# Editing a nanobody against ImmR

The target was ImmR, an HTH-type transcriptional regulator from Eubacteriales.

Target sequence: MSKEEIASRLRAAREKAGYKQEDIANILGVTPQKVSSFETGRTRVDVDTLVTLCKLYNVDANDIMGIAPPEKNPLDRLITVYTRSRKNLSQEEKMRLARIILSDDDDEE

Starting nanobody (both chains are numbered sequentially): QVQLVESGGGLVQPGRSLRLSCAASGYDFSYARFAWYRQAPGKQRELVASINIDGFTLYADSVKGRFTISRDNGKNTVYLQMNSLKPEDTAVYYCNVPGSEYWGQGTQVTVSS

Predicted complex (target, then binder):
């Protein structure tokens, strides 16, 4: 992935997080021109700055760099989906899910 | 509705401390980023401290080592502990979810001998 595409993704992440370039300049102790420069790809953002900004924006650094993330544990994905949906589940549906979770995962049933 | 209410400001002497509070409502607080901004007379509002969803904090150099942002998700409250206050910290302080159009009235901090 080109440094210009990484820079564009970084700018998009900042905008989605709601920060202005001046905010980022102020908190990093750099000029707004420096922030603009690494968001256009004119200069390369260093790894420490990239990691710091990804934490600040709550984005995965692998997504910004175009690196495929390791496949997440299927359980973690299940927990995420369930947590978002559980308020809409009936008690019967919750018990059904609990039975599936607690059963032997020997798929020959 | 989204609301942010800042409190804890006041008039203090240099070197003293204040703790600001920000009560948030109308947000899913555990999934929001929070920041403290300040605006001195005749100046633009500037970011001074931020805390992300996971509790990661970042500070402007002008306040680093003196200010501490924190959050209590159980009380839907964000704090700014301000130690070793200086006259240049005089400003109206606002908490905000970055990118939100909703700003409270802020709380005045005045540091004067």
């Amino acid at each position: 992935m080109s440094k210009e595409e990484i820079a564009s993704r970084l700018r998009a992440a900042r905008e989605k997080a709601g920060y202005k370039q001046e905010d980022i300049a102020n908190i990093l102790g750099v000029t707004p021109q420096k922030v603009s420069s690494f968001e256009t790809g004119r200069t390369r953002v260093d790894v420490d700055t990239l990691v710091t900004l990804c934490k600040l924006y709550n984005v995965d650094a692998n997504d910004i760099m175009g690196i495929a993330p390791p496949e997440k544990n299927p359980l973690d994905r299940l927990i995420t989906v369930y947590t978002r949906s559980r308020k809409n589940l009936s008690q019967e549906e919750k018990m059904r899910l609990a039975r599936i979770i607690l059963s032997d995962d020997d798929d020959e049933e | 509705q989204v609301q942010l209410v800042e409190s804890g400001g006041g008039l203090v002497q240099p070197g003293r401390s204040l703790r600001l509070s920000c009560a948030a409502s109308g947000y899913d607080f555990s999934y929001a980023r929070f920041a403290w901004y300040r605006q001195a007379p005749g100046k633009q509002r500037e970011l001074v401290a931020s805390i992300n969803i996971d509790g990661f904090t970042l500070y402007a150099d002008s306040v680093k080592g003196r200010f501490t942002i924190s959050r209590d998700n159980g009380k839907n409250t964000v704090y700014l502990q301000m130690n070793s206050l200086k006259p240049e910290d005089t400003a109206v302080y606002y908490c905000n979810v970055p990118g939100s159009e909703y700003w409270g009235q802020g709380t005045q901090v005045t540091v004067s001998s």

Nothing was measured in a lab: every structure and outcome here is a computed prediction.

## Design 1: R33E+S50E+D54L+Y59D

Relative to the starting sequence, R33E+S50E+D54L+Y59D was predicted to be very detrimental to binding. In CDR1, R33 had rested against the target's A17 and hydrogen-bonded to its N58, while the three CDR2 residues only grazed the surface. The variant had no reliable pose, so the cost could not be traced to one edit.

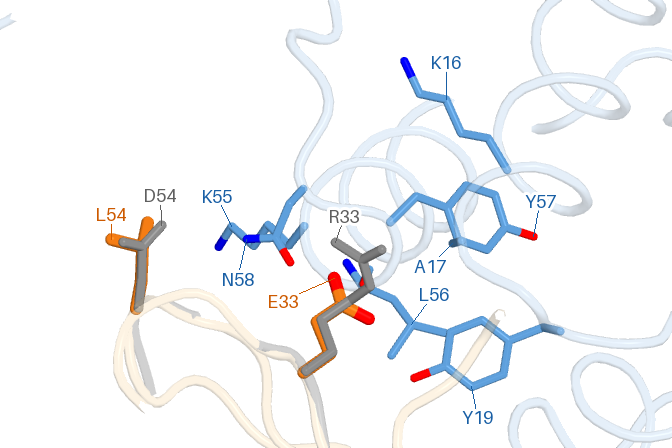
R33E and D54L laid onto the earlier pose near the target's A17, Y19 and N58, with old side chains in gray, new ones in orange and target residues in blue. Dashes in these pictures mark polar contacts in a single prediction; some don't hold up in repeat predictions, and the text doesn't count them.

## Design 2: P98I

The predicted effect of P98I was a large drop in binding. This CDR3 proline had sat against the target's loop residues G18 and Y19, and with isoleucine no dependable complex emerged. Proline's compact, rigid ring may have shaped CDR3 to fit there.

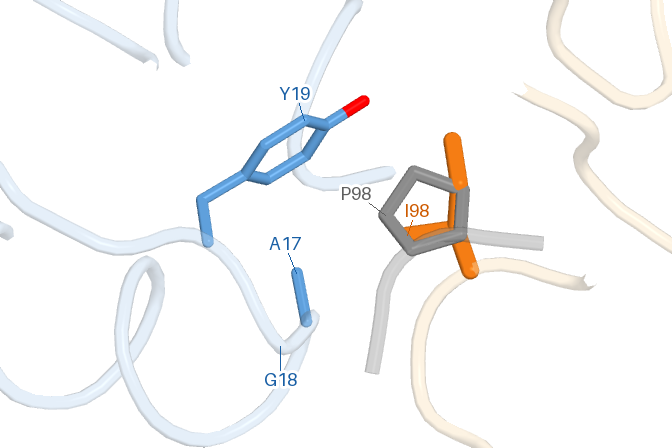
P98I beside the target's A17, G18 and Y19.

## Design 3: N52Q+P98D

N52Q+P98D appeared to compromise predicted binding severely. In CDR2, N52 had hydrogen-bonded to the backbone of the target's K55 and leaned on its N58. Glutamine lengthened that side chain, while aspartate put a charge in place of the proline ring. Either could explain why the pose became uncertain.

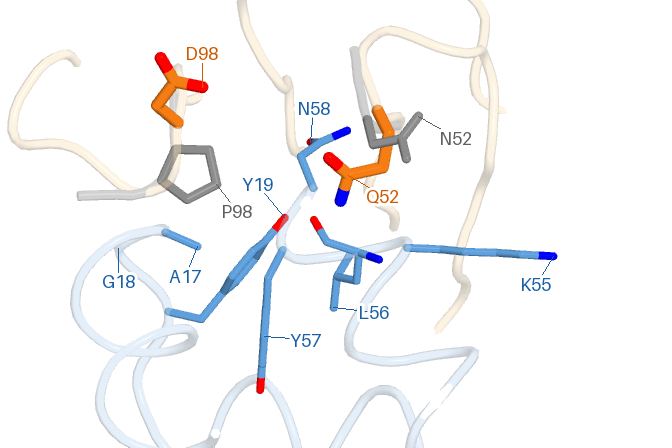
N52Q+P98D laid onto the earlier pose near the target's G18, Y19, K55 and N58.

## Design 4: I53T

When I53T was introduced, predicted binding improved. Isoleucine in CDR2 had simply rested against the target's N58. Threonine kept that contact and added a hydrogen bond, suggesting that its hydroxyl suited this polar neighbor. The binder's Y31 also gained contact with the target's N88. This became the parent sequence, the base for further edits.

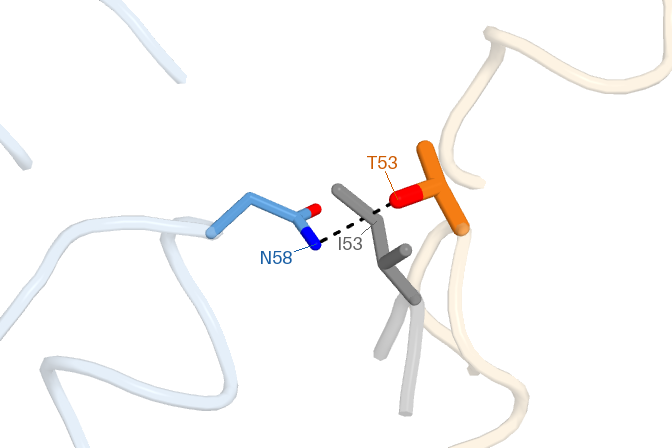
I53T beside the target's N58.

## Design 5: Y31S+R33I+N52S+D54E

With Y31S+R33I+N52S+D54E, the expected result was a large loss of binding. The edits replaced three hydrogen-bonding residues: Y31 had bonded to the backbone of the target's N88, R33 to its N58, and N52 to its K55 backbone. D54 had been peripheral. No credible pose remained to show which change mattered.

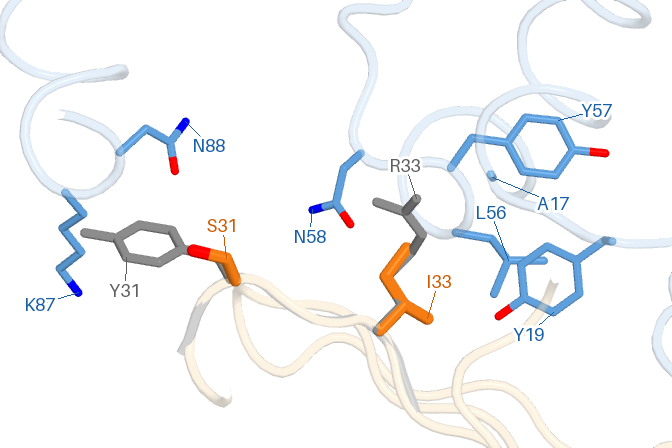
R33I and Y31S laid onto the earlier pose near the target's A17, N58 and N88.

## Design 6: T57A+L58A

T57A+L58A was predicted to benefit binding relative to the parent sequence. In CDR2, position 57 had no lasting contact either way. L58 had touched the target's helical residues I27 and T52, whereas alanine touched only I27.

Elsewhere, the binder's S50 gained packing and a hydrogen bond with the target's Y19, and its A60 met the target's N26. Its Y31 lost contact with N88, and its Y37 lost a bond to D23. Less bulk may have let the binder settle differently, though neither edit was tested alone. Both were carried forward.

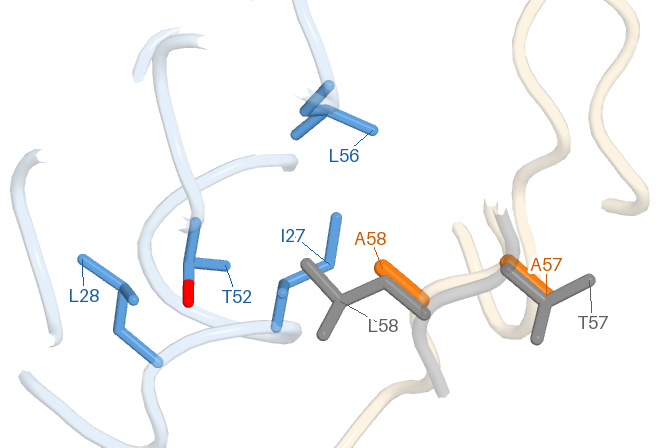
T57A+L58A near the target's I27, T52 and L56.

## Design 7: A32S+R33N+A58L+P98V

The computed effect of A32S+R33N+A58L+P98V was sharply reduced binding. Position 32 stayed out of contact, and N33 merely brushed the target's A17 and Y19, without arginine's bond to N58. Leucine reached the target's I27, T52 and L56, and valine kept proline's partners. However, the binder's L47 lost the target's Y19, and its N52 and T53 each lost an interaction with the target's N58, suggesting a poorer overall fit.

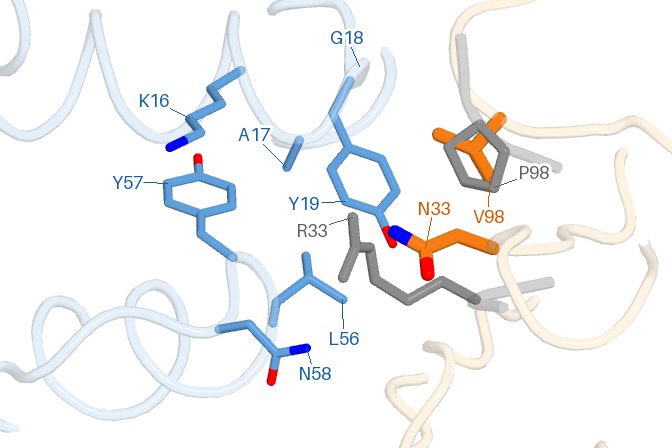
R33N and P98V near the target's A17, G18, Y19 and N58.

## Design 8: A58Y

A58Y appeared to damage predicted binding badly. Alanine had fitted against the target's I27, but tyrosine yielded no trustworthy pose. Its ring was probably too large for the space beside the target's helices.

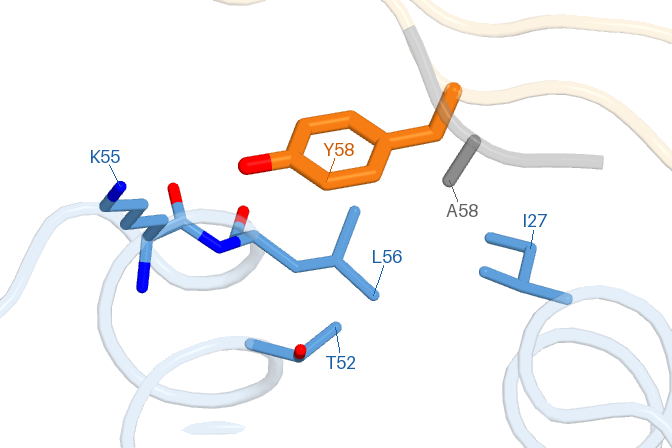
A58Y near the target's I27, T52, K55 and L56.

## Design 9: N52I+D54G

When N52I+D54G entered the parent sequence, modelled binding weakened greatly. Isoleucine could not reproduce asparagine's bond to the target's K55 backbone, and glycine gave up a faint contact with its N58. The binder's R33 and T53 also lost their bonds to that asparagine. New bonds from the binder's R33 and K64 to target backbone apparently did not compensate.

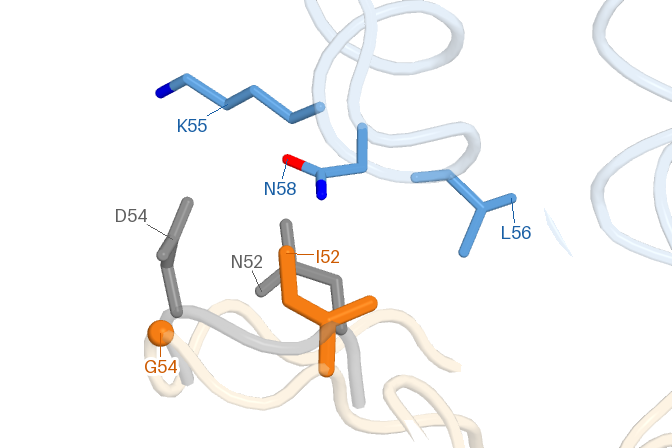
N52I+D54G near the target's K55, L56 and N58.

## Design 10: F56G+G99D

F56G+G99D brought a large expected loss of binding, with no reliable pose. In CDR2, F56 had lain against the target's K55 and L56, and in CDR3, G99 had made a backbone-to-backbone hydrogen bond with its G18. Removing the ring may have stripped away useful packing, while adding a side chain at 99 may have hindered that close approach.

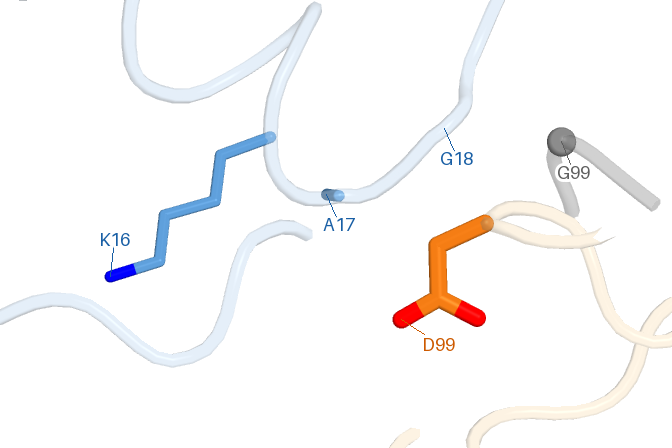
G99D laid onto the earlier pose near the target's K16, A17 and G18.

## Design 11: N52D+G99H

N52D+G99H was predicted to be highly detrimental to binding. Aspartate lacks the amide donor that N52 probably offered the target's K55 backbone, and histidine added bulk where G99 had met the target's G18. Without a dependable pose, both explanations remained guesses.

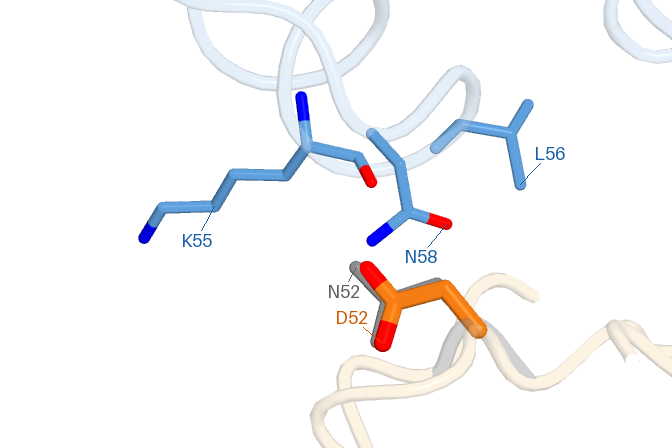
N52D laid onto the earlier pose near the target's K55, L56 and N58.

## Design 12: N52S

The predicted effect of N52S alone was reduced binding. The shorter serine only skimmed the target's K55 and N58, losing the backbone bond, and neighboring T53 lost some contact with that N58. As in design 9, the binder's R33 and K64 found new backbone partners, evidently without making up the difference.

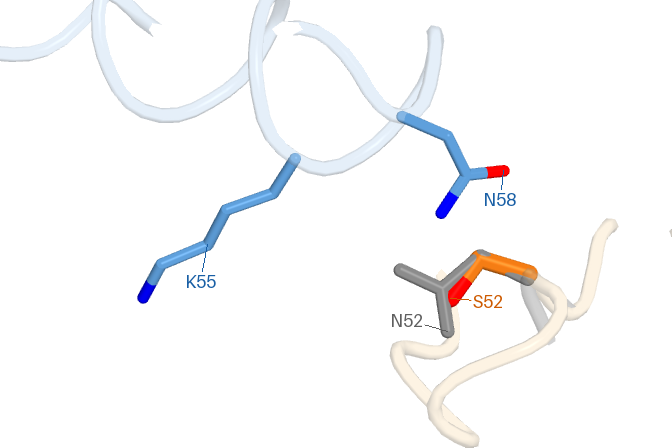
N52S near the target's K55 and N58, with the old binder laid onto the new pose.

## Design 13: A32K+R33N+N52S+D54E

A32K+R33N+N52S+D54E appeared to boost predicted binding. K32 made no lasting contact, and S52 and E54 touched the target only lightly. N33, however, hydrogen-bonded to the target's Y19, N58 and L56 backbone, where arginine had bonded to N58 and rested on A17. The binder's F56 also reached the target's T52, and its K64 bonded to the target's I27 backbone.

N33 had made none of these bonds in design 7, and N52S alone had been unfavorable, so context seemed to matter. Perhaps serine left room for N33, but no variant isolated that pair. All four edits joined the parent sequence.

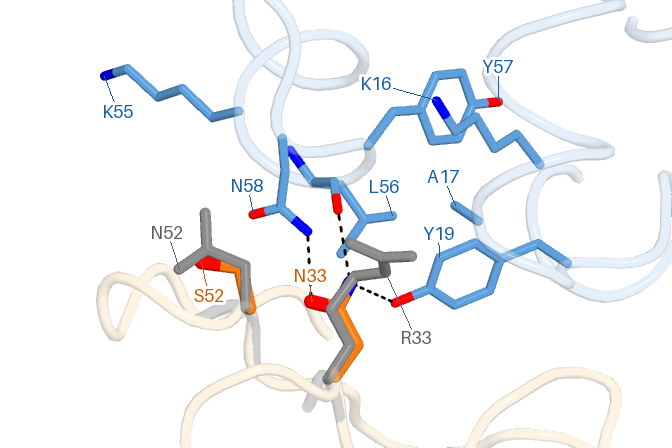
R33N and N52S near the target's Y19, K55, L56 and N58.

## Design 14: N33V+F56V

When N33V+F56V was introduced, predicted binding fell steeply and the pose shifted. V33 lay against the target's Y19 and D23, unable to make asparagine's side-chain bonds. V56 met the target's A17 instead of the T52, K55 and L56 patch. The binder's T53, A58 and D61 lost contacts too, suggesting that one or both replaced residues had anchored the pose.

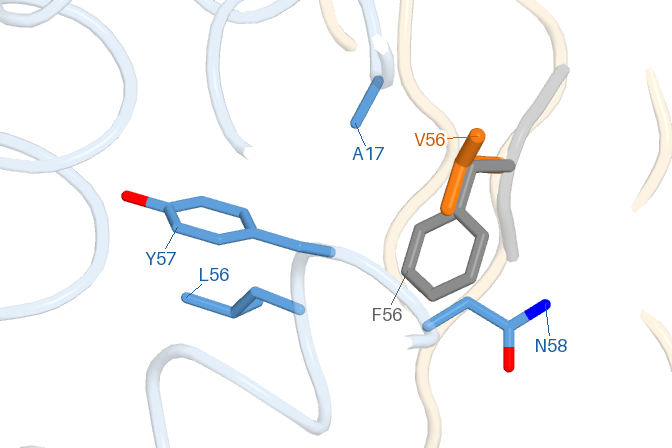
F56V near the target's A17, L56 and N58, with the old binder laid onto the new pose.

## Design 15: T53H+A58F

The expected result of T53H+A58F was much weaker binding. Histidine retained threonine's packing and hydrogen bond with the target's N58. Phenylalanine spread from the target's I27 onto T52, K55 and L56, while the binder's F56 lost T52 and L56. The two phenyl rings may have competed for one patch, though histidine could also have contributed.

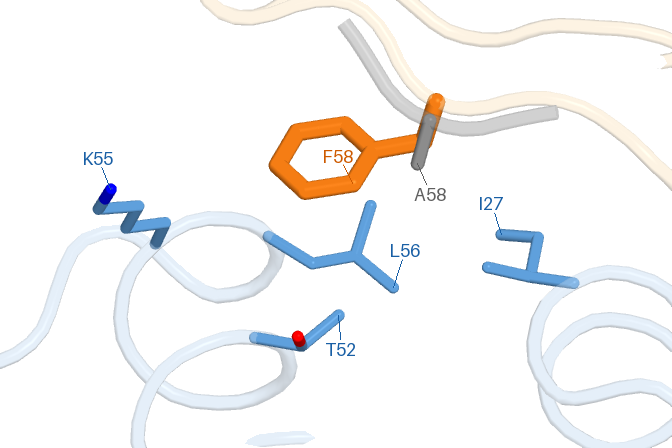
A58F near the target's I27, T52, K55 and L56.

## Design 16: Y59N

Y59N was predicted to be roughly neutral for binding. Both residues at this CDR2 position only grazed the target's N26 and I27, which may explain the tolerance. The binder's K64 lost its bond to the target's I27 backbone, and the edit was not kept.

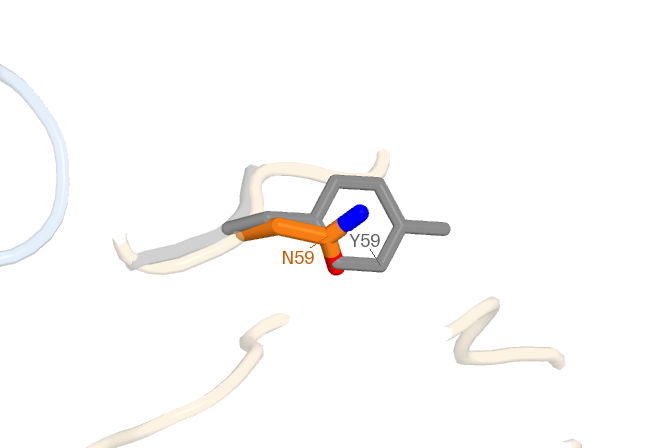
Y59N, with the old binder laid onto the new pose and no target residue close enough to draw.

## Design 17: S52N+P98G

The computed effect of S52N+P98G was a large reduction in binding. Asparagine recovered the bond to the target's K55 backbone, but glycine gave up proline's packing on G18 and Y19 and just brushed A17. The binder's S50 lost packing on the target's Y19, and its T53 lost the target's N58. A looser CDR3 or crowding near N33 could have been responsible.

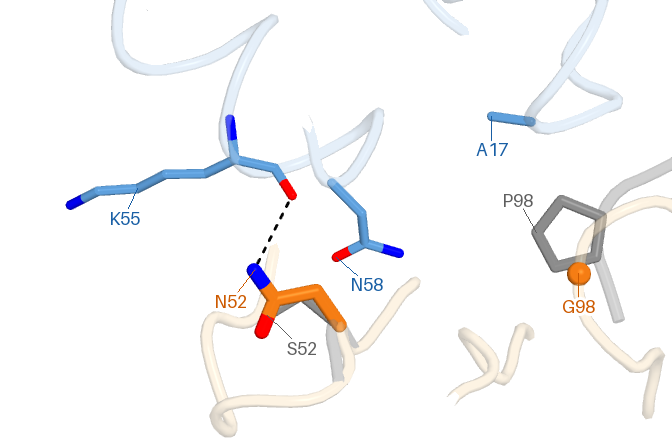
S52N+P98G near the target's A17, K55 and N58.

## What the predictions favor

Design 13 was the best overall, carrying A32K+R33N+N52S+I53T+D54E+T57A+L58A. It had a confidently modelled interface and far better predicted binding than the start.

Final sequence: QVQLVESGGGLVQPGRSLRLSCAASGYDFSYKNFAWYRQAPGKQRELVASISTEGFAAYADSVKGRFTISRDNGKNTVYLQMNSLKPEDTAVYYCNVPGSEYWGQGTQVTVSS

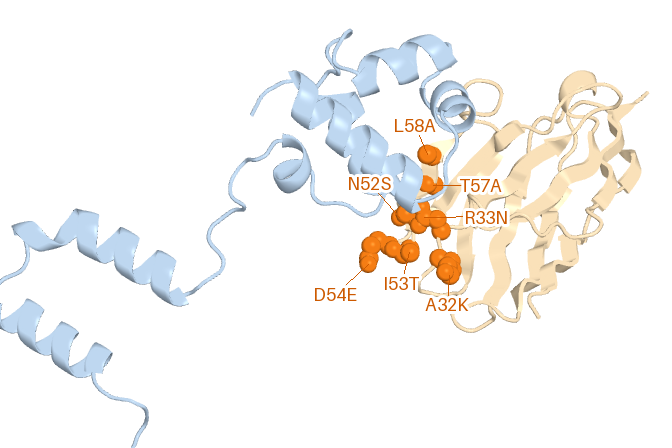
The final complex, with the target in pale blue, the binder in pale orange and side chains that differ from the start as orange spheres.

The predictions favor compact polar residues around the target's Y19 and N58: asparagine at binder position 33, serine at 50 and threonine at 53. Serine at 52 was favored only together with design 13's other edits.

Packing came from the binder's F56 on the target's T52, K55 and L56, and from a small A58 on its I27. In CDR3, P98 and G99 fitted the target's G18 and Y19 loop. The framework contributed too: L47 lay on the target's Y19, D23 and I27, while A60, D61 and K64 met the stretch from N26 to G29.

The predictions argue against aromatic bulk at binder position 58 and against replacing P98. They also disfavor shrinking F56, enlarging G99 or making position 33 hydrophobic, although those changes were only tried alongside others.